# Side-chain swaps in an antibody Fv against a YdhG-like protein

Target, a YdhG-like domain-containing protein from Alloscardovia: MDFLPDDFAEYLEGSRVPDTTRELLREVLSWMCATHPELETRIAWNQPMFTHHGTFIAGFSASSKHLSFAPEVPVLEQLRSAFSERGYKCLKKTVNLPLSLSLPFDLLDEAVAAQMELKKDVTSFWLPSAK

Starting antibody Fv: VH: QVQLTESGPGLVAPSQSLSITCTVSGFSLTRAFIHWVRQPPGKGLEWLVVITLLGHTQYNSALKSRLSISKDNSKSQVFLKMNSLQTDDTAMYYCARLLGDNYWGQGTTLTVSS VL: DIELTQSPATLSVTPGDSVSLSCRASQSVLIRLHWYQQKSHESPRLLIKYASTLESGIPSRFSGSGSGTDFTLSINSVETEDFGMYFCQQNRGLRFTFGGGTKLEIK

A model of the two together, with the target as the first chain:
């Protein structure tokens, strides 16, 4: 059974996804769709995104050597040490998911849960800026 | 139709190794996560291991030192190996497709006895 | 690993009774808690997925509730075919665990 919505399946077959990381992207998107049925999906800013009631929860993109996973900055800061301790490279807004490591499914679940809690009353797509 | 079928040796002596095969049909192993679960007679279900689309694995931590899982996508087969069998490894062994789905094999019985 | 504790271990009832089965997790599993029924000599059968979503083909007398660490499976007006074992299962992340089970038996 294919768990992917049509636009994700089309995106995965497209030339914007490198051949080297296509199957890794398929694995994480399939897992996300299957395990988080409460999330809606869309392609936005040329990447697969997961939303809840119109607000952004998480996004993925692919380069030739790794995927990039994006929650939002407060959640990434909360989980930065957990990702880093397991060998994932953390940037300011994303985490690199390389071909050489298994996907960190447990940390992805934590990031989604943290995003949903943080944004439960948020109506804008992005988390409002802190002052 | 999605089907999973387990096959194994049935009876094995203690200290020996087990190899059980799960043969699948109706889907590709490149598009499914496969789990192994066992159930001792009269007891509950115990999760053993998962193998992902790309062949990555996660093991029950208590059994990790004795378990290994692999697959052959072209043959539609998943292989479970367990070393150093003991009598309390006697159980029904199931393979299952459980990510977003609920498909179980019929199970295969392993008896570990001298 | 996340432990799941089911209670009671055994529940003796008469057909027509309504019952509730409990599953408690050692740490939050969000809504990633599922309920299975298993009858003698059969593979487990999924009843409830994601805490409260009824699986296709399962009678509406089954329902699930809860989130986080405390979950309940309810059976409204137990029928004779409902006797058997009930297991909860969590899949937060990729590592599964099962509860120890509740036996539903005829009084």
């Amino acid at each position: 059974m294919d768990f992917l919505p049509d636009d994700f399946a089309e995106y995965l077959e497209g030339s914007r996804v490198p051949d080297t990381t296509r199957e890794l992207l398929r694995e994480v998107l399939s897992w996300m769709c299957a395990t988080h049925p409460e999330l809606e999906t869309r392609i936005a800013w040329n990447q697969p995104m997961f939303t809840h009631h119109g607000t952004f929860i998480a996004g993925f993109s692919a380069s030739s050597k790794h995927l990039s996973f994006a929650p939002e900055v407060p959640v990434l800061e909360q989980l930065r040490s957990a990702f880093s301790e397991r060998g994932y490279k953390c940037l300011k807004k994303t985490v690199n998911l390389p071909l050489s490591l298994s996907l960190p499914f447990d940390l992805l679940d934590e990031a989604v849960a943290a995003q949903m809690e943080l944004k439960k009353d948020v109506t804008s797509f992005w988390l409002p800026s802190a002052k | 139709q999605v089907q999973l079928t387990e096959s194994g040796p049935g009876l094995v002596a203690p200290s020996q190794s087990l190899s059980i095969t799960c043969t699948v049909s109706g889907f590709s192993l490149t598009r499914a996560f496969i789990h192994w679960v066992r159930q001792p007679p009269g007891k509950g279900l115990e999760w053993l291991v998962v193998i992902t689309l790309l062949g990555h694995t996660q093991y029950n931590s208590a059994l990790k030192s004795r378990l290994s899982i692999s697959k052959d996508n072209s043959k539609s087969q998943v292989f479970l190996k367990m070393n150093s069998l003991q009598t309390d490894d006697t159980a029904m062994y199931y393979c299952a497709r459980l990510l977003g789905d609920n498909y179980w094999g019929q199970g295969t019985t392993l008896t570990v006895s001298s | 690993d996340i432990e799941l504790t089911q209670s009671p271990a055994t529940l003796s009832v008469t057909p027509g009774d309504s019952v509730s089965l409990s599953c408690r997790a050692s740490q939050s599993v969000l809504i990633r808690l599922h309920w299975y029924q298993q009858k003698s000599h059969e593979s487990p059968r999924l009843l409830i997925k994601y805490a409260s979503t009824l699986e296709s083909g399962i009678p509406s007398r089954f329902s699930g509730s809860g989130s986080g660490t405390d979950f309940t499976l309810s059976i409204n007006s137990v029928e004779t075919e409902d006797f058997g074992m009930y297991f909860c299962q969590q899949n937060r992340g990729l590592r599964f665990t099962f509860g120890g089970g509740t036996k539903l038996e005829i009084k």

The site is largely helical, running from Glu23 to Thr35 and from Phe105 to Ala113, with adjoining loops and the N-terminal Met1 and Phe3. Antibody residues carry the prefix H: (heavy) or L: (light), target residues have none, and numbering is sequential along each chain.

All structures and binding changes here come from a predictive model, not from laboratory measurement. Each candidate is made from, and compared with, the best design so far, called the reference.

## 1. L:R32W

In CDR-L1, L:Arg32 forms a salt bridge with Asp109, lies against Thr35 and hydrogen-bonds to its backbone. With tryptophan here, predicted binding is far weaker.

The model finds no reliable pose. The likely cause is that a rigid, neutral ring cannot replace a flexible cation beside Asp109.

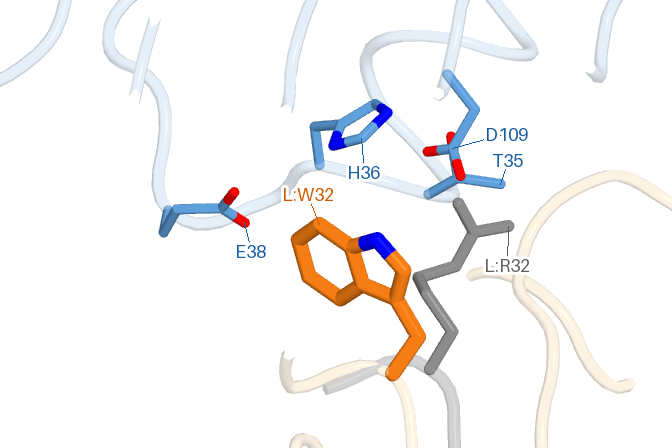
L:R32W near Thr35, His36, Glu38 and Asp109, with the old side chain gray, the new one orange and target residues blue. In every panel, a dashed line is a polar contact in that particular model; the text counts only contacts that most of the models share.

## 2. H:F33I

H:Phe33, in CDR-H1, rests against Glu27, Trp31 and Phe105. The isoleucine candidate is predicted to bind much more weakly.

Its placement is uncertain. Isoleucine is still hydrophobic, but it probably lacks the reach and flat face needed to meet both target rings.

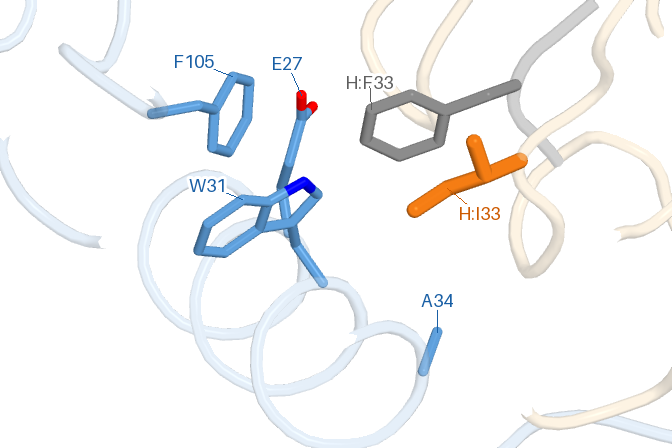
H:F33I with Glu27, Trp31, Ala34 and Phe105.

## 3. H:L54P

In CDR-H2, H:Leu54 covers Glu23, Leu24 and Glu27, and its backbone hydrogen-bonds to Glu27. The modelled interface deteriorates sharply with proline.

No dependable pose emerges. Proline has no amide hydrogen to donate, restricts the loop and offers less packing surface, any of which could explain the loss.

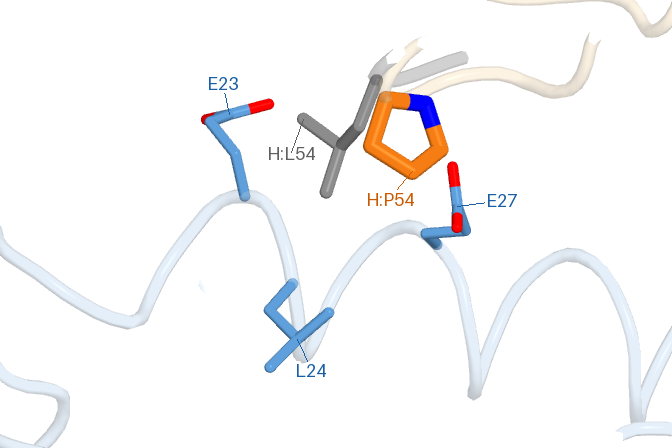
H:L54P, overlaid on the earlier design's pose, with Glu23, Leu24 and Glu27.

## 4. H:T52N

H:Thr52, in the same loop, also hydrogen-bonds to Glu27. The asparagine candidate is far less likely to bind, by the model.

The complex cannot be placed with confidence. Asparagine can donate hydrogen bonds too, but its amide sits farther out than the threonine hydroxyl, so the geometry may no longer suit Glu27.

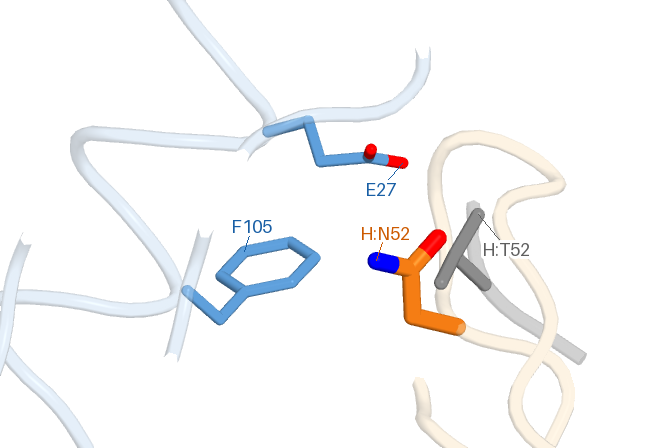
H:T52N, superimposed on the earlier design's pose, with Glu27 and Phe105.

## 5. H:L99W

H:Leu99, in CDR-H3, makes nonpolar contact with Trp31 and Ala34. Swapping in tryptophan makes predicted binding much weaker.

The indole keeps both partners and adds Thr35, but H:Phe33 loses Phe105. The bulky ring appears to gain its contact by disturbing the aromatic packing nearby.

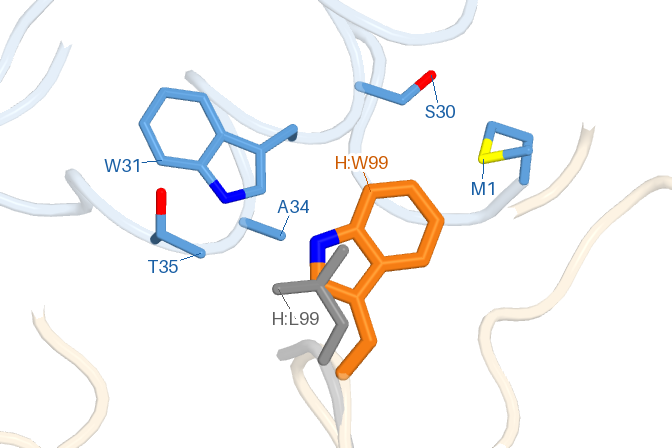
H:L99W with Met1, Ser30, Trp31, Ala34 and Thr35.

## 6. H:R31W

H:Arg31, in CDR-H1, lies against Arg26, bringing like charges together. With tryptophan, the modelled interface deteriorates severely.

There is no trustworthy pose to inspect. Any relief of repulsion seems to be outweighed, perhaps because a rigid ring suits this charged surface poorly.

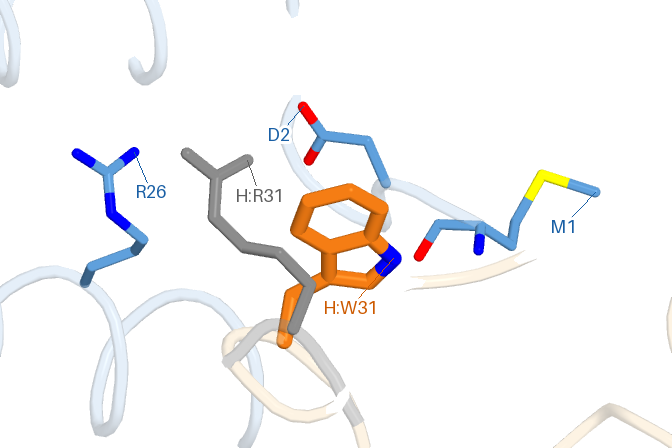
H:R31W, laid over the earlier design's pose, with Met1, Asp2 and Arg26.

## 7. L:R32K

Lysine replaces the arginine that links Thr35 and Asp109. This candidate is predicted to bind more tightly and becomes the reference.

L:Lys32 keeps the salt bridge and the contacts with Thr35, adds hydrogen bonds to Thr35 and His36, and leans against His36. Its compact ammonium group probably fits among these partners better than the broad guanidinium, while preserving the charge that tryptophan removed.

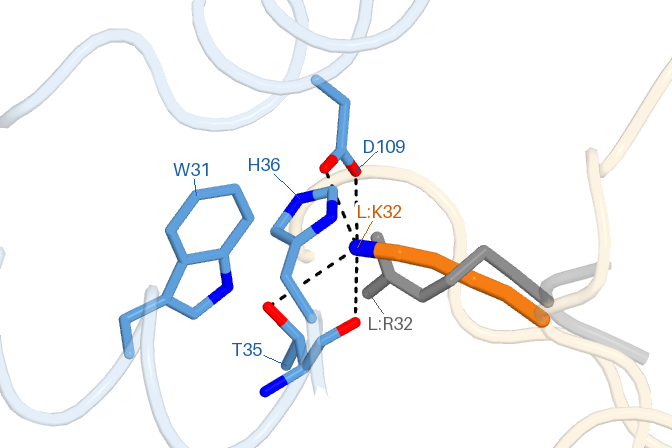
L:R32K with Trp31, Thr35, His36 and Asp109.

## 8. H:D101E

In the new reference, H:Asp101 of CDR-H3 only grazes Met1. Lengthening it to glutamate leaves predicted binding essentially unchanged, and the reference stands.

H:Glu101 reaches Phe3, and H:Leu99 picks up Thr35. These additions seem to count for little, possibly because the acid still has no charged partner.

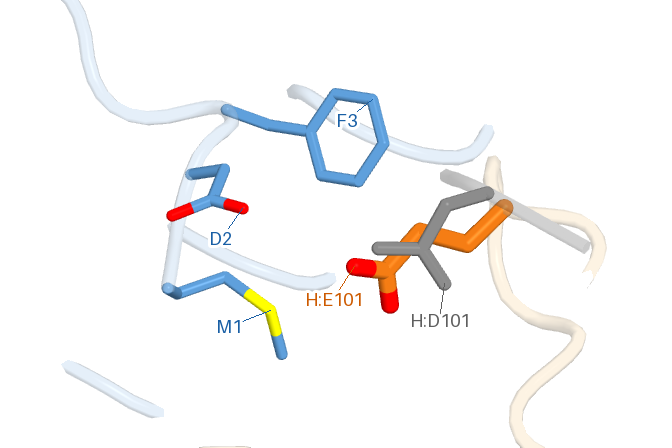
H:D101E with Met1, Asp2 and Phe3.

## 9. H:R31Y

Tyrosine takes the place of the arginine that sits against Arg26. The candidate is predicted to bind more weakly.

H:Tyr31 touches both Met1 and Arg26 without the like-charge pairing, so its contacts do not explain the decline. Since both aromatic swaps fare worse, arginine's flexibility, or its charge near acidic Glu23, may be useful.

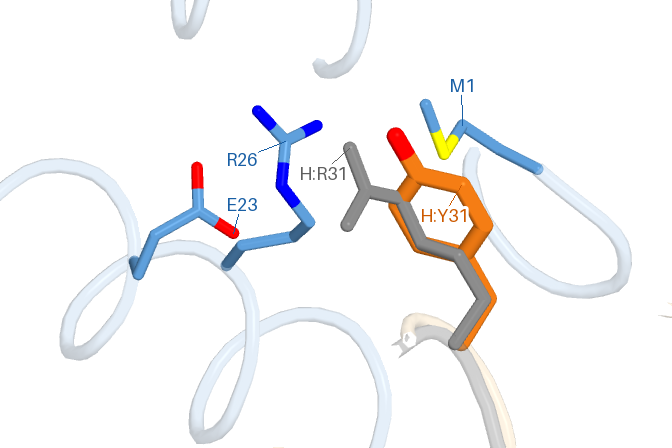
H:R31Y with Met1, Glu23 and Arg26.

## 10. L:G93N

L:Gly93, in CDR-L3, hydrogen-bonds to Asp109 through its backbone. With asparagine, binding is far less likely, by the model.

The new side chain meets Asp106, but the backbone bond disappears. L:Arg92 trades its packing against Asp109 for a salt bridge, L:Leu30 leaves Ala113, and L:Lys32 no longer rests on His36. Such widespread change suggests that glycine permits a close approach that the larger residue disrupts.

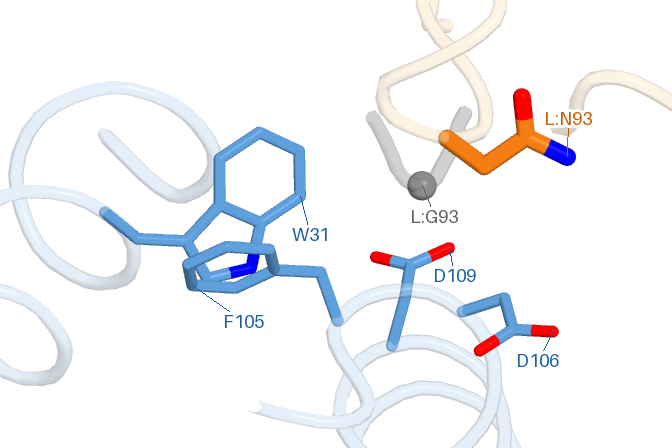
L:G93N with Trp31, Phe105, Asp106 and Asp109.

## 11. L:L94Y

The next residue in CDR-L3, L:Leu94, sits against Phe105. Predicted binding is much weaker for the tyrosine candidate.

L:Tyr94 retains Phe105 and adds a hydrogen bond to the Leu103 backbone, so the contacts leave the loss unexplained. The longer, more polar side chain may fit this hydrophobic patch less well.

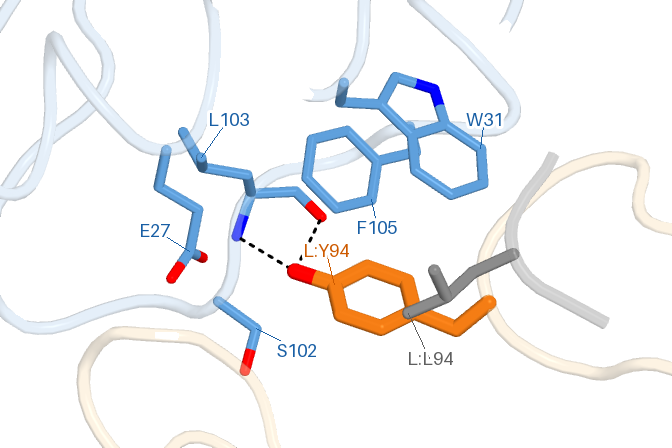
L:L94Y with Glu27, Trp31, Ser102, Leu103 and Phe105.

## 12. H:D101Y

Tyrosine replaces the aspartate that brushes Met1. The modelled interface is about as good as before, and the swap is not kept.

H:Tyr101 lies against Met1 and Phe3 and hydrogen-bonds to the Met1 backbone, while H:Leu99 loses Ala34. These changes may cancel, although the similar result with glutamate suggests that contacts at the target's N-terminus add little.

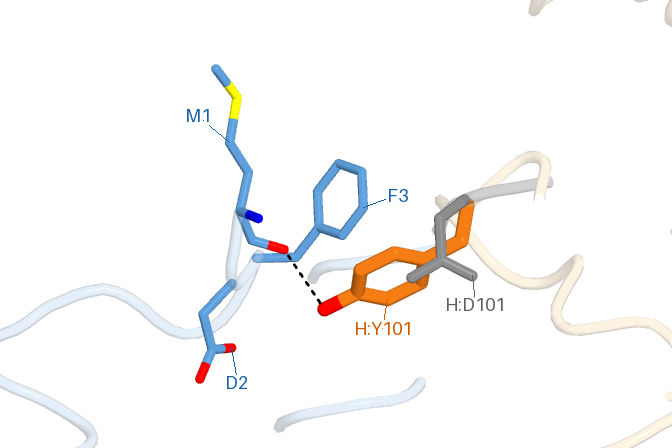
H:D101Y with Met1, Asp2 and Phe3.

## 13. H:G100P

H:Gly100, in CDR-H3, makes only slight contact with Phe3 and Ala34. The modelled interface deteriorates with proline.

H:Pro100 presses against both residues, but neighbouring H:Leu99 comes away from Trp31 and Ala34. The constrained backbone probably reshapes the loop, giving up more useful packing than it gains.

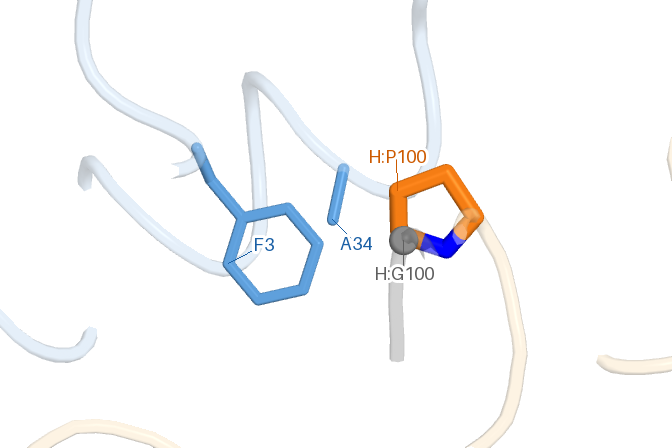
H:G100P with Phe3 and Ala34.

## 14. H:L99M

In the reference, H:Leu99 touches Phe3, Trp31 and Ala34. Methionine is predicted to bind about equally well, so leucine stays.

H:Met99 keeps these partners and extends to Ser30. A flexible aliphatic chain evidently adapts where tryptophan does not, although the extra reach brings no clear benefit.

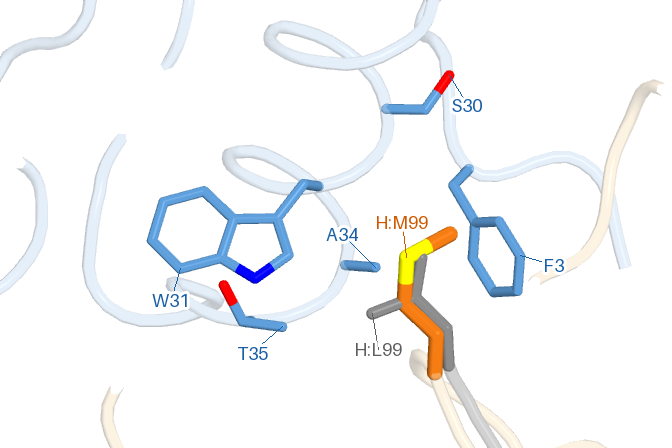
H:L99M with Phe3, Ser30, Trp31, Ala34 and Thr35.

## 15. H:L53M

H:Leu53, in CDR-H2, rests on Glu27 and hydrogen-bonds to it through the backbone. With methionine, predicted binding is stronger, and the swap is kept.

H:Met53 preserves both interactions and also lies against Arg26. Its longer, unbranched chain probably covers more of the helix without displacing the loop from Glu27.

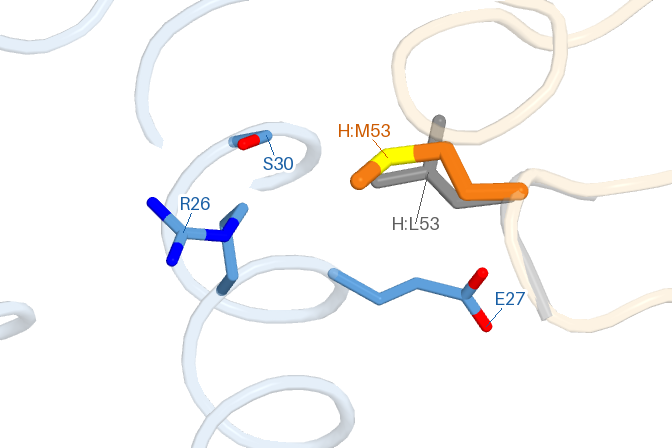
H:L53M with Arg26, Glu27 and Ser30.

## The best design

The best design combines L:R32K/H:L53M. It is predicted to bind far more tightly than the starting antibody, and its interface is modelled with confidence. That model also shows a salt bridge from H:Arg31 to Glu23, a possible reason why arginine outperforms the aromatic residues despite its proximity to Arg26.

Its sequences are: VH: QVQLTESGPGLVAPSQSLSITCTVSGFSLTRAFIHWVRQPPGKGLEWLVVITMLGHTQYNSALKSRLSISKDNSKSQVFLKMNSLQTDDTAMYYCARLLGDNYWGQGTTLTVSS VL: DIELTQSPATLSVTPGDSVSLSCRASQSVLIKLHWYQQKSHESPRLLIKYASTLESGIPSRFSGSGSGTDFTLSINSVETEDFGMYFCQQNRGLRFTFGGGTKLEIK

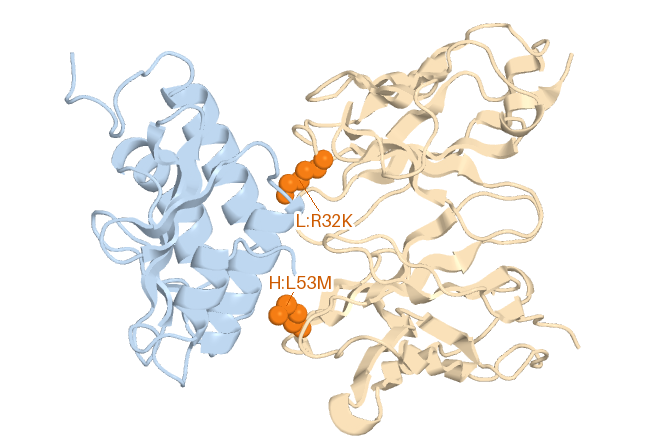
The final complex, with the target pale blue, the binder pale orange and side chains that differ from the start as orange spheres.

## What the predictions favor

The predictions favor a binder that supplies precise hydrogen bonds to two acidic residues. Glu27 is held by the H:Thr52 hydroxyl and the backbones of H:Met53 and H:Leu54, with methionine reaching on to Arg26. Asp109 is held by the L:Gly93 backbone and a cation at L:32, preferably lysine, which also engages Thr35 and His36.

Between them, the hydrophobic patch of Trp31, Ala34 and Phe105 is best matched by phenylalanine at H:33, leucine or methionine at H:99 and leucine at L:94. Arginine is preferred at H:31, whereas H:101 accepts acidic or aromatic side chains with little effect.

The swaps to avoid are aromatic rings at H:31 and L:94, tryptophan at L:32 or H:99, isoleucine at H:33, asparagine at H:52 or L:93, and proline at H:54 or H:100. Extra contacts alone are a poor guide: both predicted gains come from modest swaps that keep the existing interactions and add neighbouring ones.